Student: The target is an OB-fold nucleic acid binding domain protein from unclassified Methanothrix: MRNIGYEGKMVVIEGIIETECPSGCWFIVNDDTGSIYVDILPSNFVIPQKRGEDAKVYGEVVIKDGDPMIIGKMVKISGEIYQ

The starting nanobody, numbered sequentially, is: EVQLQESGGGLVQAGGSLRLSCAASGRTSSIFSMGWFRQAPGKEREFVAEIILKYNRPYYADSVKGRFTISRDNAKNTVYLQMNSLKPEDTAVYYCAARGLGSSPYSYWGQGTQVTVSS

A model of the two together, with the target as the first chain:
Amino acid sequence: MRNIGYEGKMVVIEGIIETECPSGCWFIVNDDTGSIYVDILPSNFVIPQKRGEDAKVYGEVVIKDGDPMIIGKMVKISGEIYQ
Amino acid sequence: EVQLQESGGGLVQAGGSLRLSCAASGRTSSIFSMGWFRQAPGKEREFVAEIILKYNRPYYADSVKGRFTISRDNAKNTVYLQMNSLKPEDTAVYYCAARGLGSSPYSYWGQGTQVTVSS
């Protein structure tokens, strides 16, 4: 995802779950503009294995060495909310 | 086109420690994460730990949290698994694994290294 925002900005992003950690604590969301790494471990929840499904992610933009990522605060998949 | 080379397995007493290493070679710029899986006889292969290389961000299975630490060498695509407070139930073949962005779950695997924890 191109130009996701600045450090500390709260955003909602939407895309396809492309890659997912085995324990459900991080994943990659892909849309037509690119991919972004979403880390949900700091928020103390996990998601089930949902690779290929649409997700809506609410979270905080973090910039690490010039590379953006999202700390996920809430994830919605197929009507289910994880937080 | 990525090759993974494990080292450091062996026999150790319960309560002891081992350090596993995995060196990646080949087209290493395509690797997003590296990690470890293990498989005990008669059991399915299970996730142990991984590290997201770009973000230096580790993740652990619940069964090893607090005992195992994954880390990387910043200068090379080499990862380490420091295993402390080992238990007989940690006995398994440990496999290094790696994957890139957009690929299937873990596309590259090492040959495995045996870790045996005696009681």

All structures and outcomes here are computed, not measured.

What happens with S to F at position 33 and L to R at position 101 of the binder?

Tutor: The predicted effect is strongly negative. In the starting design, our template, S33 in CDR1 has no steady contact and L101 in CDR3 rests on target I28. The candidate has no reliable pose, so neither replacement can be singled out.

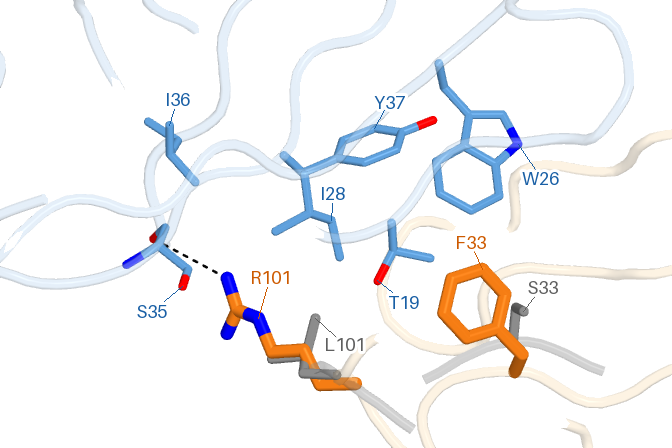
Replacements at 33 and 101 (old side chains gray, new orange) with target W26, I28 and Y37 (blue). In every panel, a dashed line is a polar contact in that particular model; the text goes by what most predictions agree on, which may be fewer bonds.

Student: And F to Y at position 32 with Y to S at position 55?

Tutor: That candidate is far less likely to bind, by the model, and its placement is uncertain. The template's F32 lies against target W26, I28 and Y37, while its Y55 in CDR2 covers target Y37, K64, D67 and M69. Serine probably cannot fill that space, though the added hydroxyl at 32 may also matter.

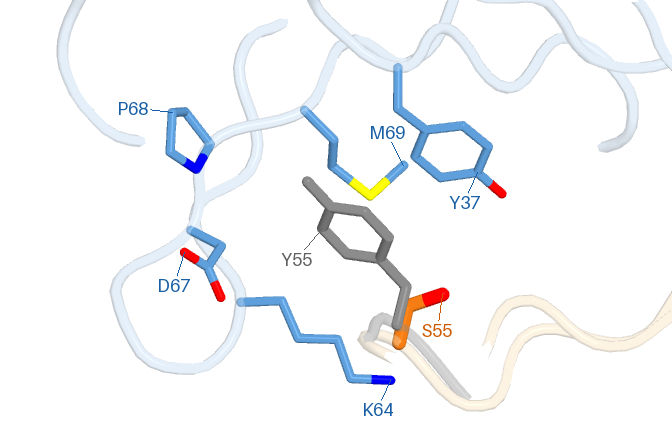
Y to S at position 55, overlaid on the earlier pose, with target Y37 and M69.

Student: What about G to T at position 102?

Tutor: It is expected to enhance affinity and becomes the template. Glycine only grazes target E18 and T19, whereas threonine supplies a side chain that rests on E18. Binder L101 also gains a backbone hydrogen bond to target T19, and binder S104 meets target R51, so threonine may steady CDR3.

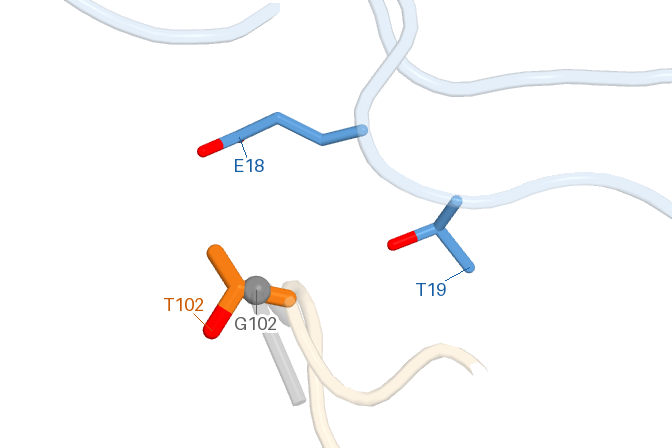
G to T at position 102, with target E18 and T19.

Student: How does Y to Q at position 55 fare?

Tutor: It is heavily disfavored by the calculation, with no dependable pose. Glutamine can form hydrogen bonds, as the tyrosine does with the backbone of target P68, but it presumably misses the ring's broad contact with target Y37 and M69.

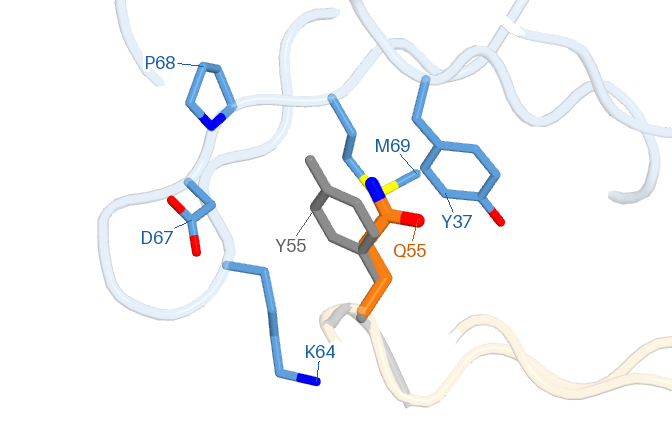
Y to Q at position 55, overlaid on the earlier pose, with target Y37, P68 and M69.

Student: Y to N at position 59, with Y to S at position 106?

Tutor: The pair is far inferior by the score. Binder Y59 touches target C25, W26, D39 and L41 and hydrogen-bonds to Y37 and D39, while the shorter asparagine keeps only C25. Position 106 trades a glancing touch on target P22 for a hydrogen bond to R51, apparently too little compensation.

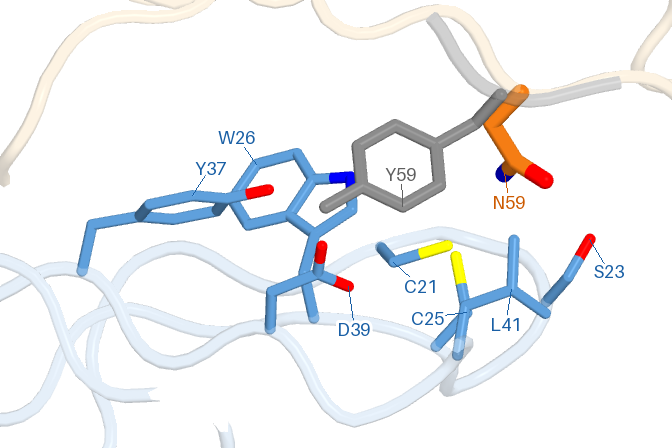
Y to N at position 59, with target C25, W26, Y37 and D39.

Student: What of E to G at position 50 and R to N at position 57?

Tutor: They are expected to reduce affinity sharply. In the template, E50 lies against target W26 and hydrogen-bonds to it, and R57 forms a salt bridge with target D39. Glycine removes a side chain and asparagine a charge, and either loss could explain why no convincing pose emerges.

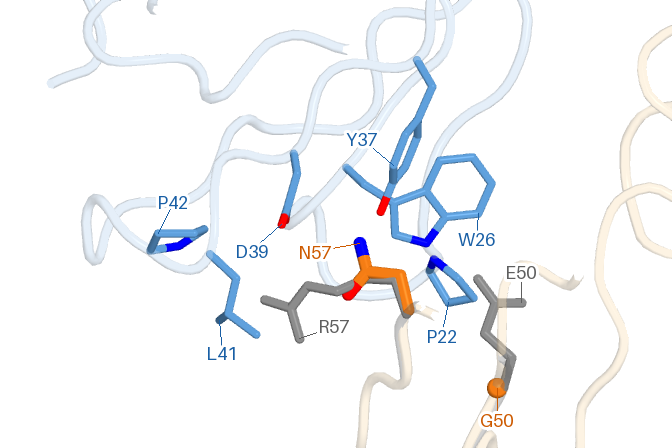
Replacements at 50 and 57, overlaid on the earlier pose, with target W26 and D39.

Student: And Y to N at position 55 with R to S at position 99?

Tutor: The predicted effect is very negative, and the pose is unresolved. Besides the ring at 55, this removes the long arginine that lies along target T19 and W26 and hydrogen-bonds to the E20 backbone. Serine probably lacks that reach.

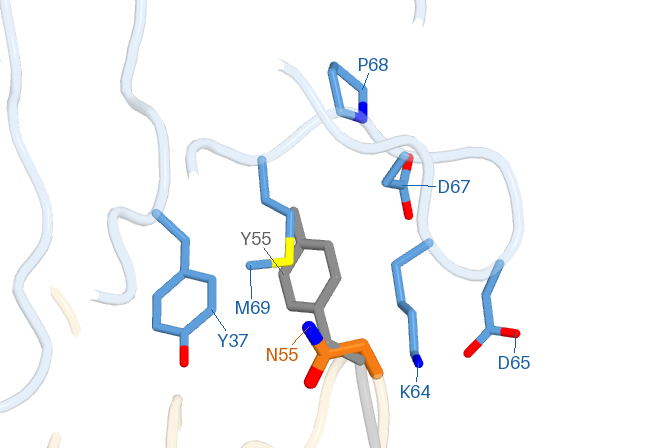
Y to N at position 55, with target Y37, K64 and D67.

Student: F to V at position 32, plus Y to R at position 55?

Tutor: The calculation strongly disfavors this candidate and cannot place it reliably. Both original rings touch target Y37. Valine is smaller and arginine flexible and charged, so either may be a poor substitute.

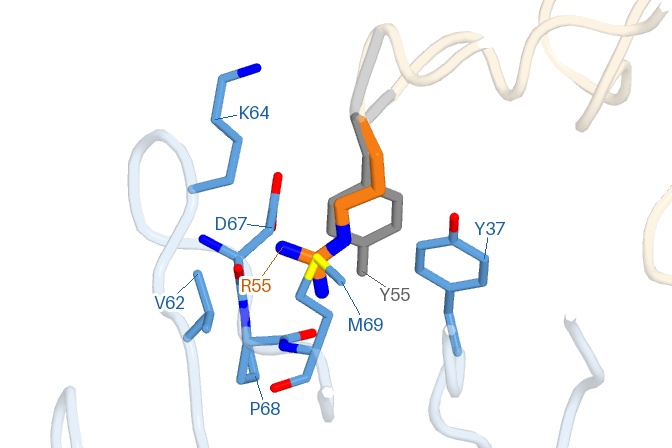
Y to R at position 55, overlaid on the earlier pose, with target Y37, K64 and D67.

Student: How about Y to N at position 55 and Y to F at position 59?

Tutor: By the model, it is much less likely to bind, with no trustworthy pose. Phenylalanine keeps the ring at 59 but lacks the hydroxyl that bonds to target Y37 and D39. Any cost of that is entangled with losing the ring at 55.

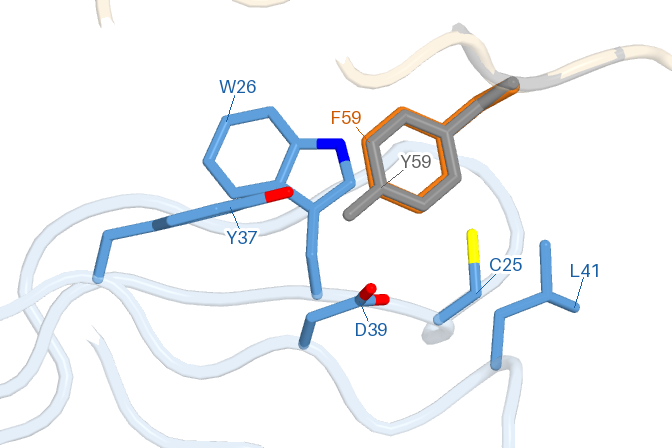
Y to F at position 59, overlaid on the earlier pose, with target Y37 and D39.

Student: Y to Q at position 55, together with R to K at position 57?

Tutor: This is far inferior by the score, and its placement is unclear. Lysine retains the charge that pairs with target D39, but glutamine at 55 already does badly alone, so we learn little about lysine.

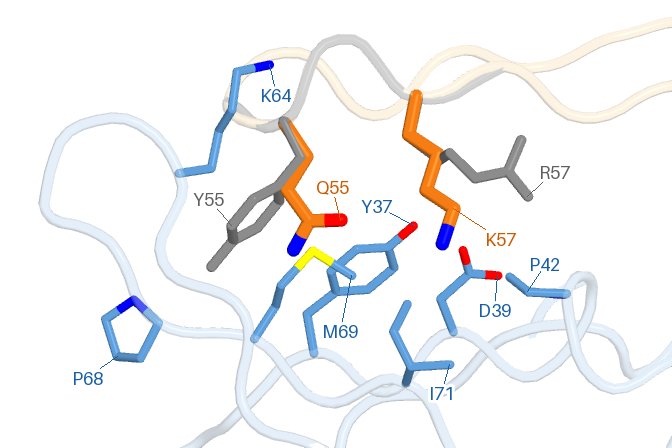
Replacements at 55 and 57, overlaid on the earlier pose, with target Y37, D39 and M69.

Student: What comes of I to V at position 52 and L to R at position 101?

Tutor: The calculation favors them, and both join T102 in the template. Valine preserves the contacts with target W26 and Y37. Arginine keeps those with target I28 and T19, and its polar tip allows new hydrogen bonds to the side chain and backbone of target S35. Those bonds may explain the gain, though neither replacement is isolated. Tolerance of R101 here also casts suspicion on F33 in the first candidate.

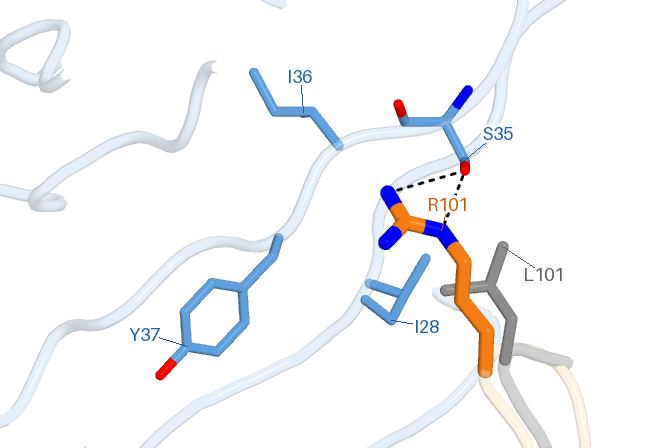
L to R at position 101, with target I28 and S35.

Student: And T to G at position 102 with S to D at position 103?

Tutor: Expect a large reduction in predicted affinity. Glycine gives up the contact with target E18, although its backbone bonds to target R51. Binder R99 loses target T19, and binder R101 loses its bond to the target's S35 backbone. Position 103 only skims the target either way.

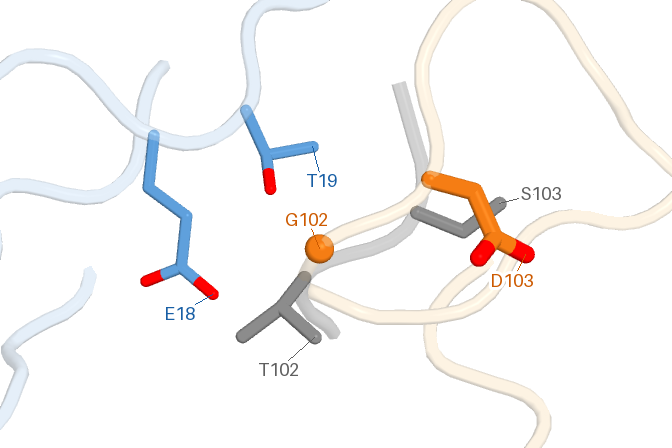
Replacements at 102 and 103, with target E18 and T19.

Student: What does V to S at position 52 do?

Tutor: Its predicted effect is strongly negative, leaving no credible pose. Valine sits against the rings of target W26 and Y37, a surface that seems to need more nonpolar bulk than serine offers.

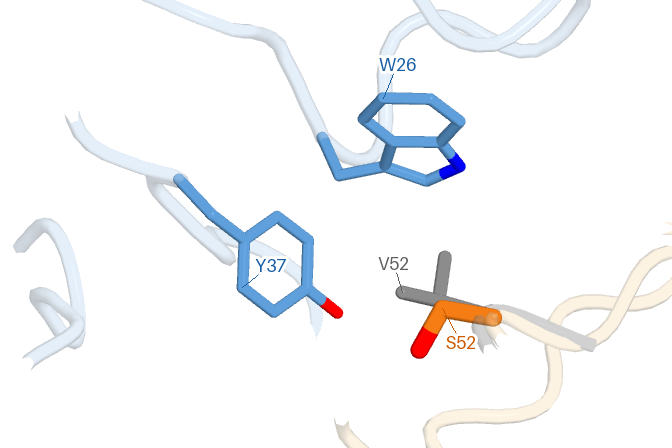
V to S at position 52, overlaid on the earlier pose, with target W26 and Y37.

Student: And T to G at position 102 alone?

Tutor: It is far inferior to the template by the score. A backbone hydrogen bond to target T19 appears, but the contact with target E18 goes. The drop therefore needs no aspartate at 103, and probably reflects lost packing or a looser loop.

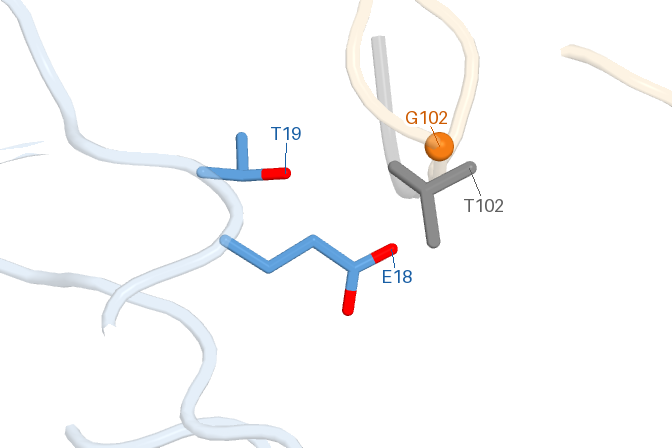
T to G at position 102, with target E18 and T19.

Student: F to I at position 32, with R to K at position 57?

Tutor: The model finds this much less likely to bind and settles on no clear pose. Isoleucine lacks the flat ring that meets target W26, I28 and Y37. Lysine lacks the broad head of arginine, which now touches target Y37 and M69 while pairing with D39. Shape may matter at either position.

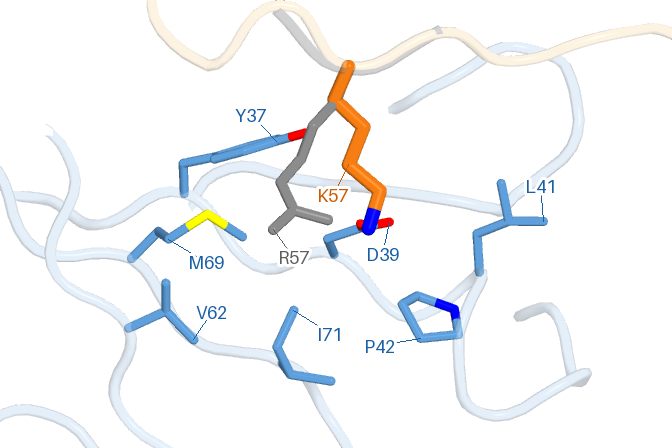
R to K at position 57, overlaid on the earlier pose, with target Y37, D39 and M69.

Student: What about Y to H at position 59 and S to Q at position 104?

Tutor: They are disfavored by the calculation, though less severely. Histidine keeps tyrosine's packing and its hydrogen bond to target D39, but loses the one to Y37. Glutamine stays against target R51, while its hydrogen bond goes to the E20 backbone instead. Either difference could be responsible.

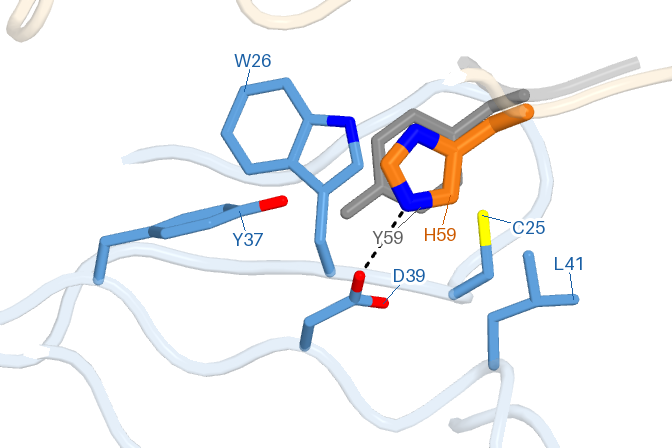
Y to H at position 59, with target W26, Y37 and D39.

Student: And Y to F at position 55 with S to D at position 103?

Tutor: The predicted effect is positive, and both are kept. Phenylalanine preserves the contacts with target Y37, K64, D67 and M69, and rests against P68 instead of hydrogen-bonding to it, suggesting that the ring matters more than the hydroxyl. Position 103 still only brushes target T19. The contacts do not settle which replacement brings the gain.

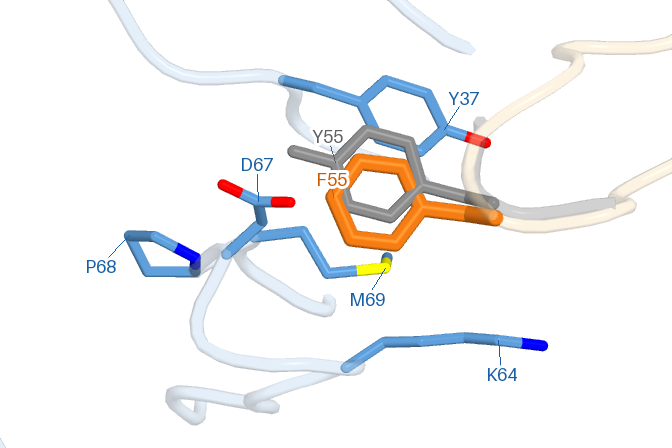
Y to F at position 55, with target Y37, K64, D67, P68 and M69.

Student: Which design is best overall?

Tutor: That candidate, far superior to the start by the score and with a confidently predicted interface. It carries V52, F55, R101, T102 and D103: EVQLQESGGGLVQAGGSLRLSCAASGRTSSIFSMGWFRQAPGKEREFVAEIVLKFNRPYYADSVKGRFTISRDNAKNTVYLQMNSLKPEDTAVYYCAARGRTDSPYSYWGQGTQVTVSS

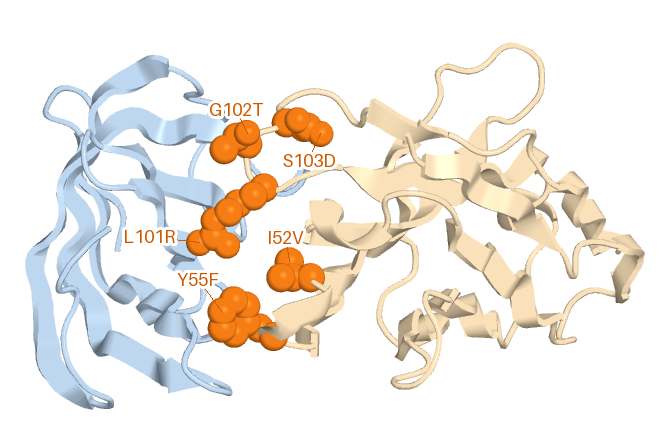
The final complex, target pale blue and binder pale orange, with side chains that differ from the start as orange spheres.

Student: What does this target want from a binder?

Tutor: The predictions favor nonpolar cover around target W26 and Y37, with valine or isoleucine at binder position 52 and an aromatic ring at 55. They also favor threonine at 102, against target E18.

Evidence from paired replacements is less direct. It supports the binder's F32 ring, Y59 with its hydroxyl toward target Y37 and D39, and E50 bonding to target W26. It also supports arginines at 57, 99 and 101, reaching target D39, the E20 backbone and S35 respectively.

The predictions argue against serine at 52, nonaromatic polar residues at 55, glycine at 102 and, more tentatively, a bulky ring at 33.